# Changing an antibody Fv against an integron gene cassette protein

The target was a bacterial integron gene cassette protein.

Target sequence: MRHLGKLRHTMSPKQDRYVLRLAWYDEEQWQLLCALVPDRGELDDTYEQWQQSARQAVREIESSGRKVERVSVNVLAMSEWCRERRVPLTGSARAEYVAQLTHGPRSGGA

Starting Fv, with VH and VL each numbered sequentially: VH: EVKLQESGGGLVQPGGSLKLSCATSGFKFEFYHMYWVRQTPEKRLEWVAYIGVLGDEKYYPDTVKGRFTISRDNAKNTLYLQMSRLKSEDTAMYYCARELRYRALDYWGQGTTVTVSS VL: DIVLTQSPSSLSASLGDTITITCHASQNIKKYLSWYQQKPGNIPKLLIYKASKLQTGVPSRFSGSGSGTGFTLTISSLQPEDIATYYCQQGESLSLTFGGGTKLEIK

The predicted pose of the binder on its target:
Amino acid sequence: MRHLGKLRHTMSPKQDRYVLRLAWYDEEQWQLLCALVPDRGELDDTYEQWQQSARQAVREIESSGRKVERVSVNVLAMSEWCRERRVPLTGSARAEYVAQLTHGPRSGGA
Amino acid sequence: EVKLQESGGGLVQPGGSLKLSCATSGFKFEFYHMYWVRQTPEKRLEWVAYIGVLGDEKYYPDTVKGRFTISRDNAKNTLYLQMSRLKSEDTAMYYCARELRYRALDYWGQGTTVTVSS
Amino acid sequence: DIVLTQSPSSLSASLGDTITITCHASQNIKKYLSWYQQKPGNIPKLLIYKASKLQTGVPSRFSGSGSGTGFTLTISSLQPEDIATYYCQQGESLSLTFGGGTKLEIK
Repeated sequence: MRHLGKLRHTMSPKQDRYVLRLAWYDEEQWQLLCALVPDRGELDDTYEQWQQSARQAVREIESSGRKVERVSVNVLAMSEWCRERRVPLTGSARAEYVAQLTHGPRSGGA
Repeated sequence: EVKLQESGGGLVQPGGSLKLSCATSGFKFEFYHMYWVRQTPEKRLEWVAYIGVLGDEKYYPDTVKGRFTISRDNAKNTLYLQMSRLKSEDTAMYYCARELRYRALDYWGQGTTVTVSS
Repeated sequence: DIVLTQSPSSLSASLGDTITITCHASQNIKKYLSWYQQKPGNIPKLLIYKASKLQTGVPSRFSGSGSGTGFTLTISSLQPEDIATYYCQQGESLSLTFGGGTKLEIK
């Protein structure tokens, strides 16, 4: 499960055991995430590397019989949510943000 | 294709003021931290200003702090450097540059020359 | 400020050679070191970031290594287009600093 470590910033700490909600970024949102996080060194070096790791992690999760819900993230909205709560934009805060999102036309997606 | 183009340089007397512009295209400007870096006649590279993606985070070295102001207009994809109380040691080629990651600068403009001379 | 000291200040080599340029940081900068190439009359171009990561479009004959205070840029199989001045730059702090440069000439 080595790819799950790289997705830690996208997983809720209190997720449903059957469905995992994962933050999903397009390349522009990934660039903005990299610019805004307080510790860039904990993220993959490139968007391509993140994509490869994320896809592999999804395959591993789904092969275990669990479902993955890819939650498109609007990084500015997530950043504002963190600022309102006075928490840094860390992996744990990002996972919490994704976990509390409802399915909507604008939840990080275009 | 990513493009950065500086303008506004020129000859100015000591104590004078000058405003540099950097027009950008080919990327989502509002998603990048931006820098001004200058190259002295001796070919030394010196950082002179930083502005964050949101425009509220600005940093300067002590050599220009209080004299230079960086700003950005994300609607116009343009970066600015307002320079005041210019000194002869500010003579340089001024580049704008985009941050890739890890404070590495992946694209630089062509530069604009500032000459401070009496 | 973090002082970066490059060695050598200039160097002359033959086509096909492998050369190394070093950059010493006055304090620990982890891996937050970049290398730039500036050909005569041109603007600086990023070659290497995070000490060893090759920028897109840079030939694989360029490589970087190091961490902490000691860093190396290696250029193998020197080509005529490698005539340039090379600069290191640290990004550990927001107070970015650059090395003094290394001028490379091809015999």

All structures and effects described here were computed, and none was measured in an experiment.

## VH Arg103Gly and VL Lys53Leu

The first mutant changed VH Arg103 in CDR-H3, which had no lasting contact with the target, and VL Lys53 in CDR-L2, which formed a salt bridge with target Asp45. The pair was predicted to stabilize the complex greatly, and the mutant became the best design so far.

VL Leu53 lay against Asp45, while VH Gly103 made no steady contact. VH Arg101 gained hydrogen bonds to the backbone of target Arg40 and Asp44, and its positive charge no longer crowded Arg40. VL Tyr32 came to rest on Arg40, although VH Tyr102 lost its hydrogen bond to that residue. Glycine may have let CDR-H3 settle into a better fit, but neither change was tested alone.

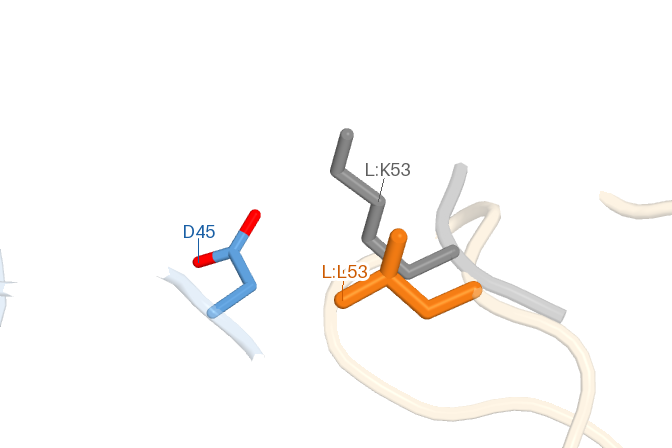
VL Lys53Leu beside target Asp45, with the old side chain in gray, the new one in orange and the target in blue. In every panel, a dashed line is a polar contact in that particular model; a bond that most other predictions lack is treated as absent in the text.

## VH Tyr32Thr and VL Tyr32Pro

Both CDR1 loops had a tyrosine at the interface, VH Tyr32 against target Gln31 and VL Tyr32 against target Arg40. With threonine and proline in their places, the mutant was expected to be a much weaker binder and was dropped.

It could not be placed reliably on the target. Both changes removed a broad aromatic surface, and proline also restricts the backbone, so either could have been responsible.

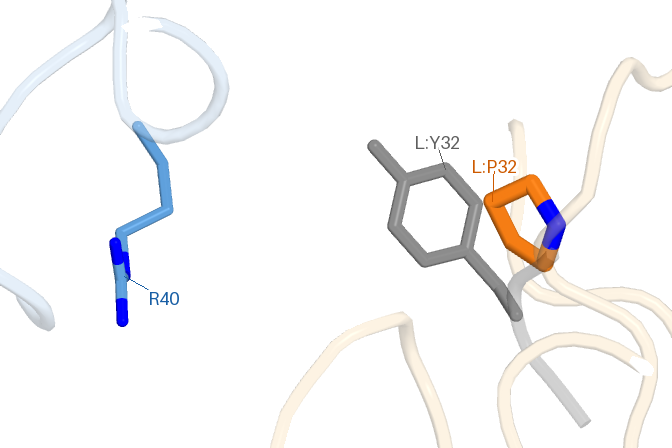
VL Tyr32Pro next to target Arg40.

## VL Leu94His

VL Leu94 in CDR-L3 had no steady contact with the target. Histidine here gave a better predicted binder, which took over as the best design so far. The new side chain made no steady contact either, so the contacts did not explain the gain.

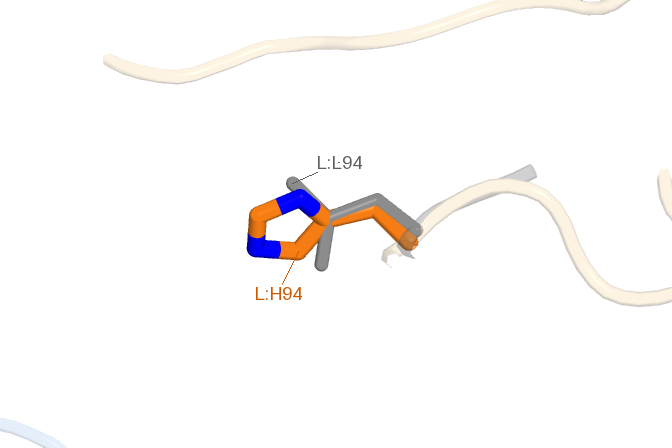
VL Leu94His, with no target residue near enough to be drawn.

## VH Tyr102Leu and VL Leu53Thr

VH Tyr102 in CDR-H3 rested on target Arg40 and hydrogen-bonded to target Asp45, the residue that VL Leu53 also touched. Changing them to leucine and threonine was predicted to destabilize the complex severely, and neither change was kept.

No dependable binding arrangement emerged. Leucine lacks tyrosine's flat ring and hydroxyl, a plausible cause, though the smaller, more polar threonine may have contributed.

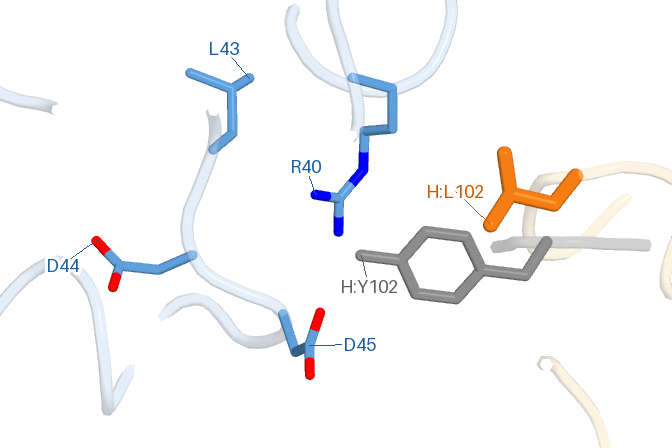
VH Tyr102Leu among target Arg40, Leu43, Asp44 and Asp45.

## VH His33Asn

VH His33 in CDR-H1 leaned on target Ala35 and hydrogen-bonded to its backbone. The asparagine mutant was expected to be a stronger binder, and it became the best design so far.

Asn33 kept the hydrogen bond without pressing on the alanine. In CDR-H2, VH Val53 regained its starting contacts with target Leu32 and Leu36, and VH Leu54 reached Leu36, while VH Arg101 lost some close contact with target Asp45. The smaller side chain probably let these hydrophobic surfaces meet more snugly.

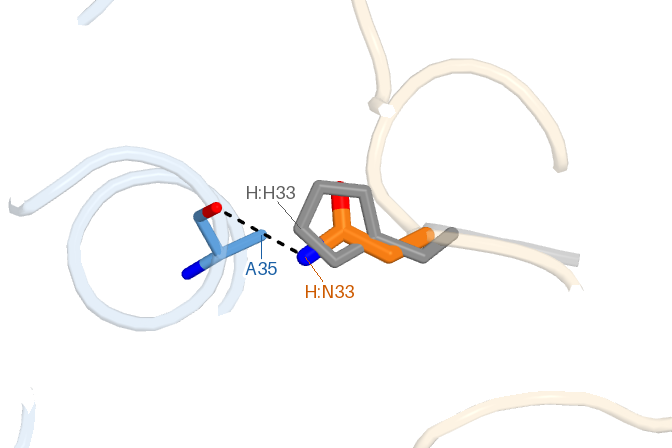
VH His33Asn beside target Ala35.

## VH Tyr102Glu and VL Lys50Arg

VH Tyr102 lay against target Arg40 and Asp45 and hydrogen-bonded to the latter, while VL Lys50 in CDR-L2 formed a salt bridge with the same aspartate. Glutamate and arginine at these positions made a far poorer predicted binder, which was set aside.

Its position on the target was too uncertain to read contacts from. Arginine preserved the positive charge, whereas glutamate removed a ring and would have brought a negative charge toward Asp45. That made glutamate the likelier cause, though the pair could not be separated.

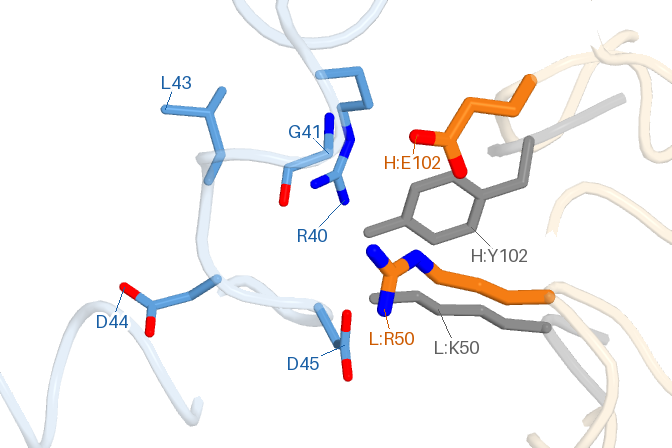
VH Tyr102Glu and VL Lys50Arg near target Arg40, Gly41, Leu43, Asp44 and Asp45.

## VH Tyr32Leu and VH Gly103Leu

Leucine replaced both VH Tyr32, which sat against target Gln31, and VH Gly103, which only grazed target Arg40. This mutant was expected to be a much weaker binder and went no further.

Neither leucine held a steady contact. VH Arg101 lost its contact with target Cys34 and its hydrogen bonds to the Arg40 and Asp44 backbone, and its charge again sat near Arg40. VH Tyr102 recovered its hydrogen bond to Arg40. This partial return to the starting arrangement suggested that a bulky residue at 103 hindered the loop, although losing Tyr32 probably mattered too.

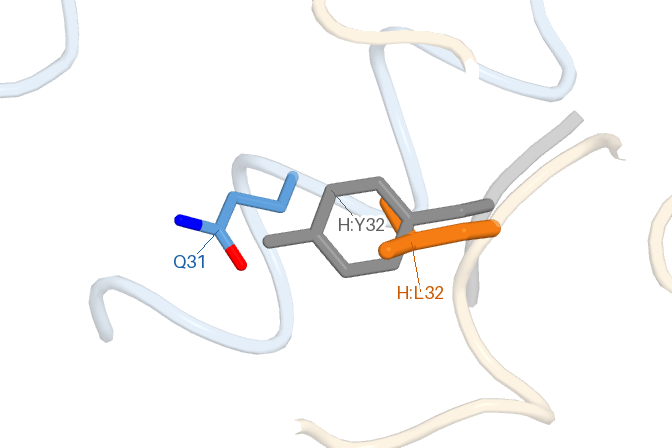
VH Tyr32Leu next to target Gln31.

## VH Phe31Tyr

VH Phe31 in CDR-H1 nestled against target Glu28 and Leu32, and its backbone hydrogen-bonded to target Gln31. Adding a hydroxyl left the predicted stability of the complex essentially unchanged, so phenylalanine stayed.

Tyrosine kept those contacts and added a hydrogen bond to target Gln29. Such a bond may do little more than replace one to water, and the ring seemed to be what counted.

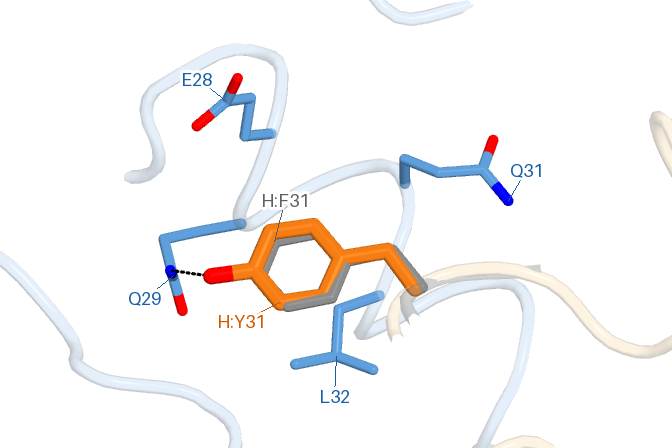
VH Phe31Tyr with target Glu28, Gln29, Gln31 and Leu32.

## VH Asn33Ile

This mutant put isoleucine in place of VH Asn33, which hydrogen-bonded to the backbone of target Ala35. The change was predicted to destabilize the complex sharply and was discarded.

The model found no convincing way to seat the Fv. Unlike histidine and asparagine, isoleucine has no side-chain group that can hydrogen-bond, and its branched shape may also have fitted badly.

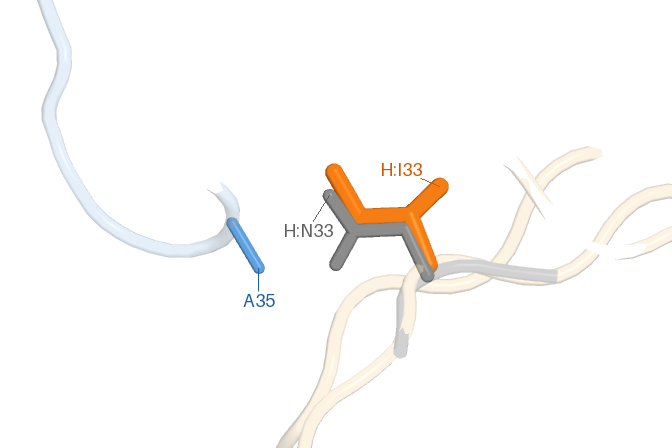
VH Asn33Ile near target Ala35, with the mutant superimposed on the earlier design's pose.

## VH Tyr32Met and VH Arg101Asp

VH Tyr32 touched target Gln31, while VH Arg101 lay against target Cys34 and hydrogen-bonded to the backbone of target Arg40, Asp44 and Asp45. With methionine and aspartate, the Fv was a much poorer predicted binder, and the best design so far stood.

Met32 still touched Gln31, but Asp101 traded the arginine's contacts for a salt bridge with Arg40. VH Tyr102 left Asp45 for the backbone of target Gly41, and VH Asp56 lost its salt bridge with target Arg83. VL Lys31 paired with Asp45, while VL Lys50 came near the like charge of Arg40. The new salt bridges apparently could not replace arginine's hold on the backbone, though methionine's share in the loss was unknown.

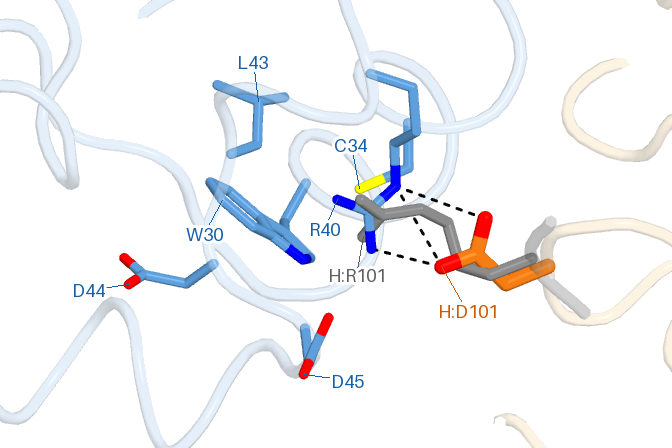
VH Arg101Asp among target Trp30, Cys34, Arg40, Leu43, Asp44 and Asp45.

## VL Leu53Asp

VL Leu53 rested against target Asp45. Aspartate in its place was predicted to destabilize the complex greatly, so leucine remained. The change set two negative charges close together, and their repulsion was the likely cause.

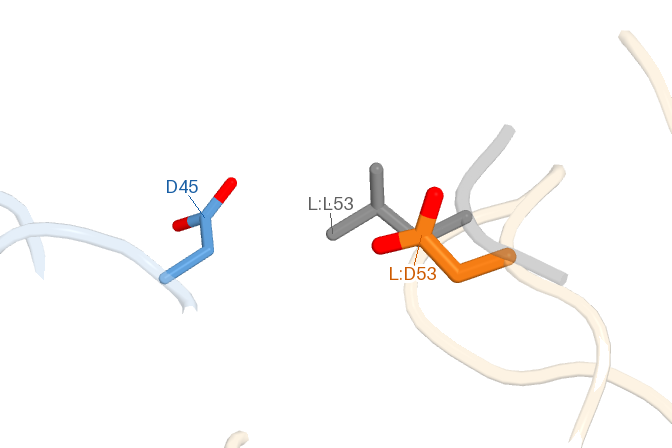
VL Leu53Asp beside target Asp45.

## VH Tyr32Gln

Here VH Tyr32, the partner of target Gln31, was changed on its own. The glutamine mutant was expected to be a weaker binder and was not kept.

It only brushed Gln31, suggesting that a flexible polar chain covered this spot less well than a ring. The loss was milder than in the double mutants involving this position, so their other changes may have added to the damage.

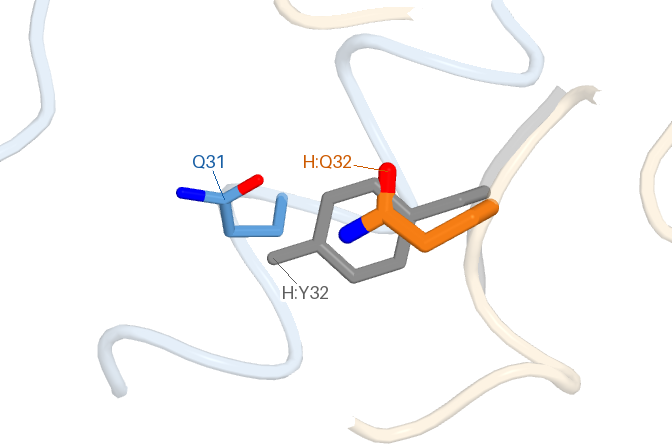
VH Tyr32Gln next to target Gln31.

## VH Asn33Asp

Aspartate offered nearly the same shape as VH Asn33, the residue bonded to the backbone of target Ala35. It gave a far poorer predicted binder, and asparagine was retained.

No trustworthy complex was modelled. Histidine and asparagine can donate a hydrogen bond to a backbone carbonyl, whereas charged aspartate and isoleucine cannot. A need for a donor would account for both failures.

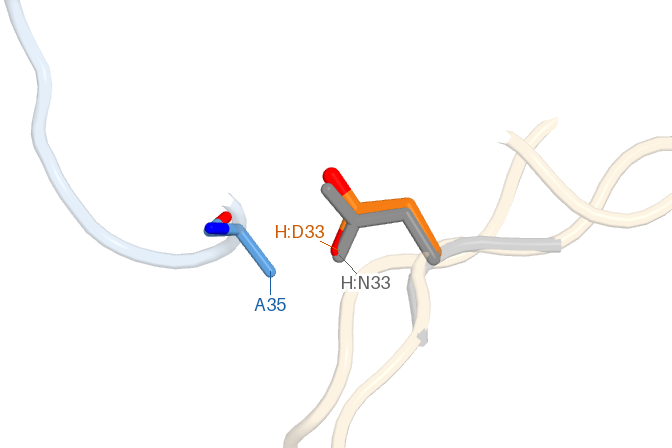
VH Asn33Asp near target Ala35, with the mutant overlaid on the earlier design's pose.

## VL Ser93Glu

VL Ser93 in CDR-L3 lay just within reach of target Arg40. With glutamate, the Fv was expected to bind about as well as before, and serine stayed. Despite its opposite charge, glutamate only skimmed Arg40 and formed no salt bridge, probably because it sat too far toward the rim.

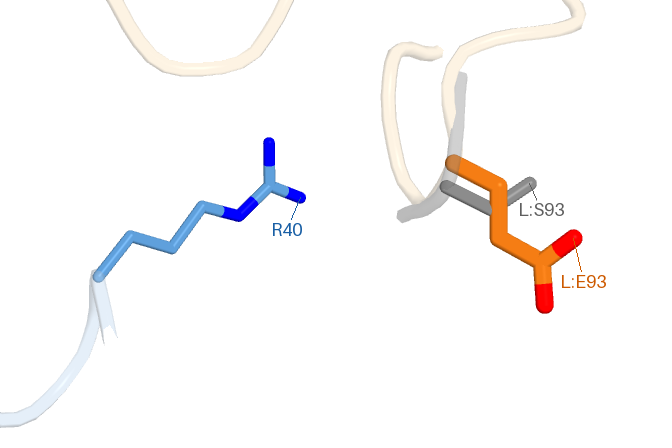
VL Ser93Glu near target Arg40.

## VH Tyr102Asn

Asparagine replaced VH Tyr102, which spanned target Arg40 and Asp45 and hydrogen-bonded to the latter. This single change was predicted to destabilize the complex severely and was rejected.

Asn102 made only faint contact with target Arg40 and Gly41. Hydrogen bonds to Arg40 from VH Arg101 and from the backbones of VL Gly91 and Glu92 disappeared as well. Tyrosine therefore seemed to organize its neighbors around this target loop, consistent with the losses in the mutants carrying leucine or glutamate here.

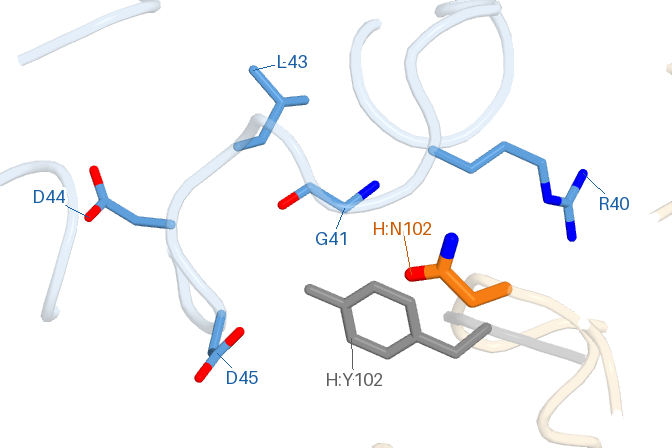
VH Tyr102Asn among target Arg40, Gly41, Leu43, Asp44 and Asp45.

## The best design and what the predictions favor

The best design overall carried VH His33Asn, VH Arg103Gly, VL Lys53Leu and VL Leu94His. It was a far better predicted binder than the starting Fv, with a confidently modelled interface.

Final sequence: VH: EVKLQESGGGLVQPGGSLKLSCATSGFKFEFYNMYWVRQTPEKRLEWVAYIGVLGDEKYYPDTVKGRFTISRDNAKNTLYLQMSRLKSEDTAMYYCARELRYGALDYWGQGTTVTVSS VL: DIVLTQSPSSLSASLGDTITITCHASQNIKKYLSWYQQKPGNIPKLLIYKASLLQTGVPSRFSGSGSGTGFTLTISSLQPEDIATYYCQQGESHSLTFGGGTKLEIK

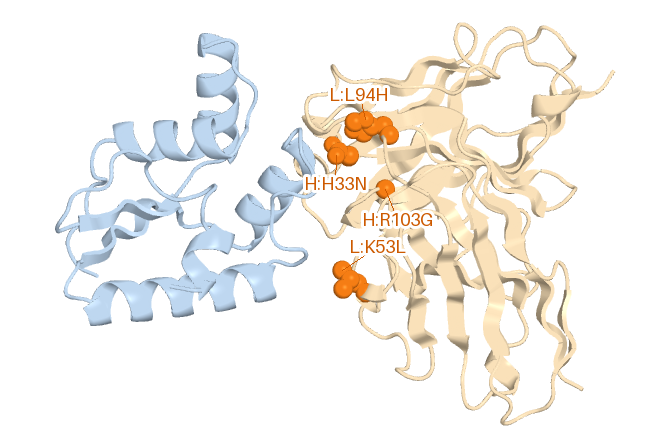
The final complex, with the target in pale blue, the Fv in pale orange and the changed side chains as orange spheres.

At the target's loop from Arg40 to Asp45, the predictions favor arginine at VH 101 to bond with the backbone, and tyrosine at VH 102 to span Arg40 and Asp45. VL Lys50 supplies a salt bridge to Asp45. Glycine at VH 103 and leucine at VL 53 are favored as a pair, and histidine at VL 94 helps for reasons the contacts leave open.

Along the target's helix from Glu28 to Leu36, they favor an aromatic ring at VH 31, tyrosine at VH 32 and a small, neutral hydrogen-bond donor at VH 33. VH Val53 and Leu54 cover the target's leucines, while VH Lys28 and Asp56 pair with target Glu28 and Arg83, though none of these binder positions was varied.

The predictions argue against negative charge at VH 33 or VL 53, a nonpolar side chain at VH 33, and giving up the tyrosines at VH 32 and 102. Bulk at VH 103 and aspartate at VH 101 also look unfavorable, on the less certain evidence of paired changes. Extra polar groups at the rim offer little predicted benefit.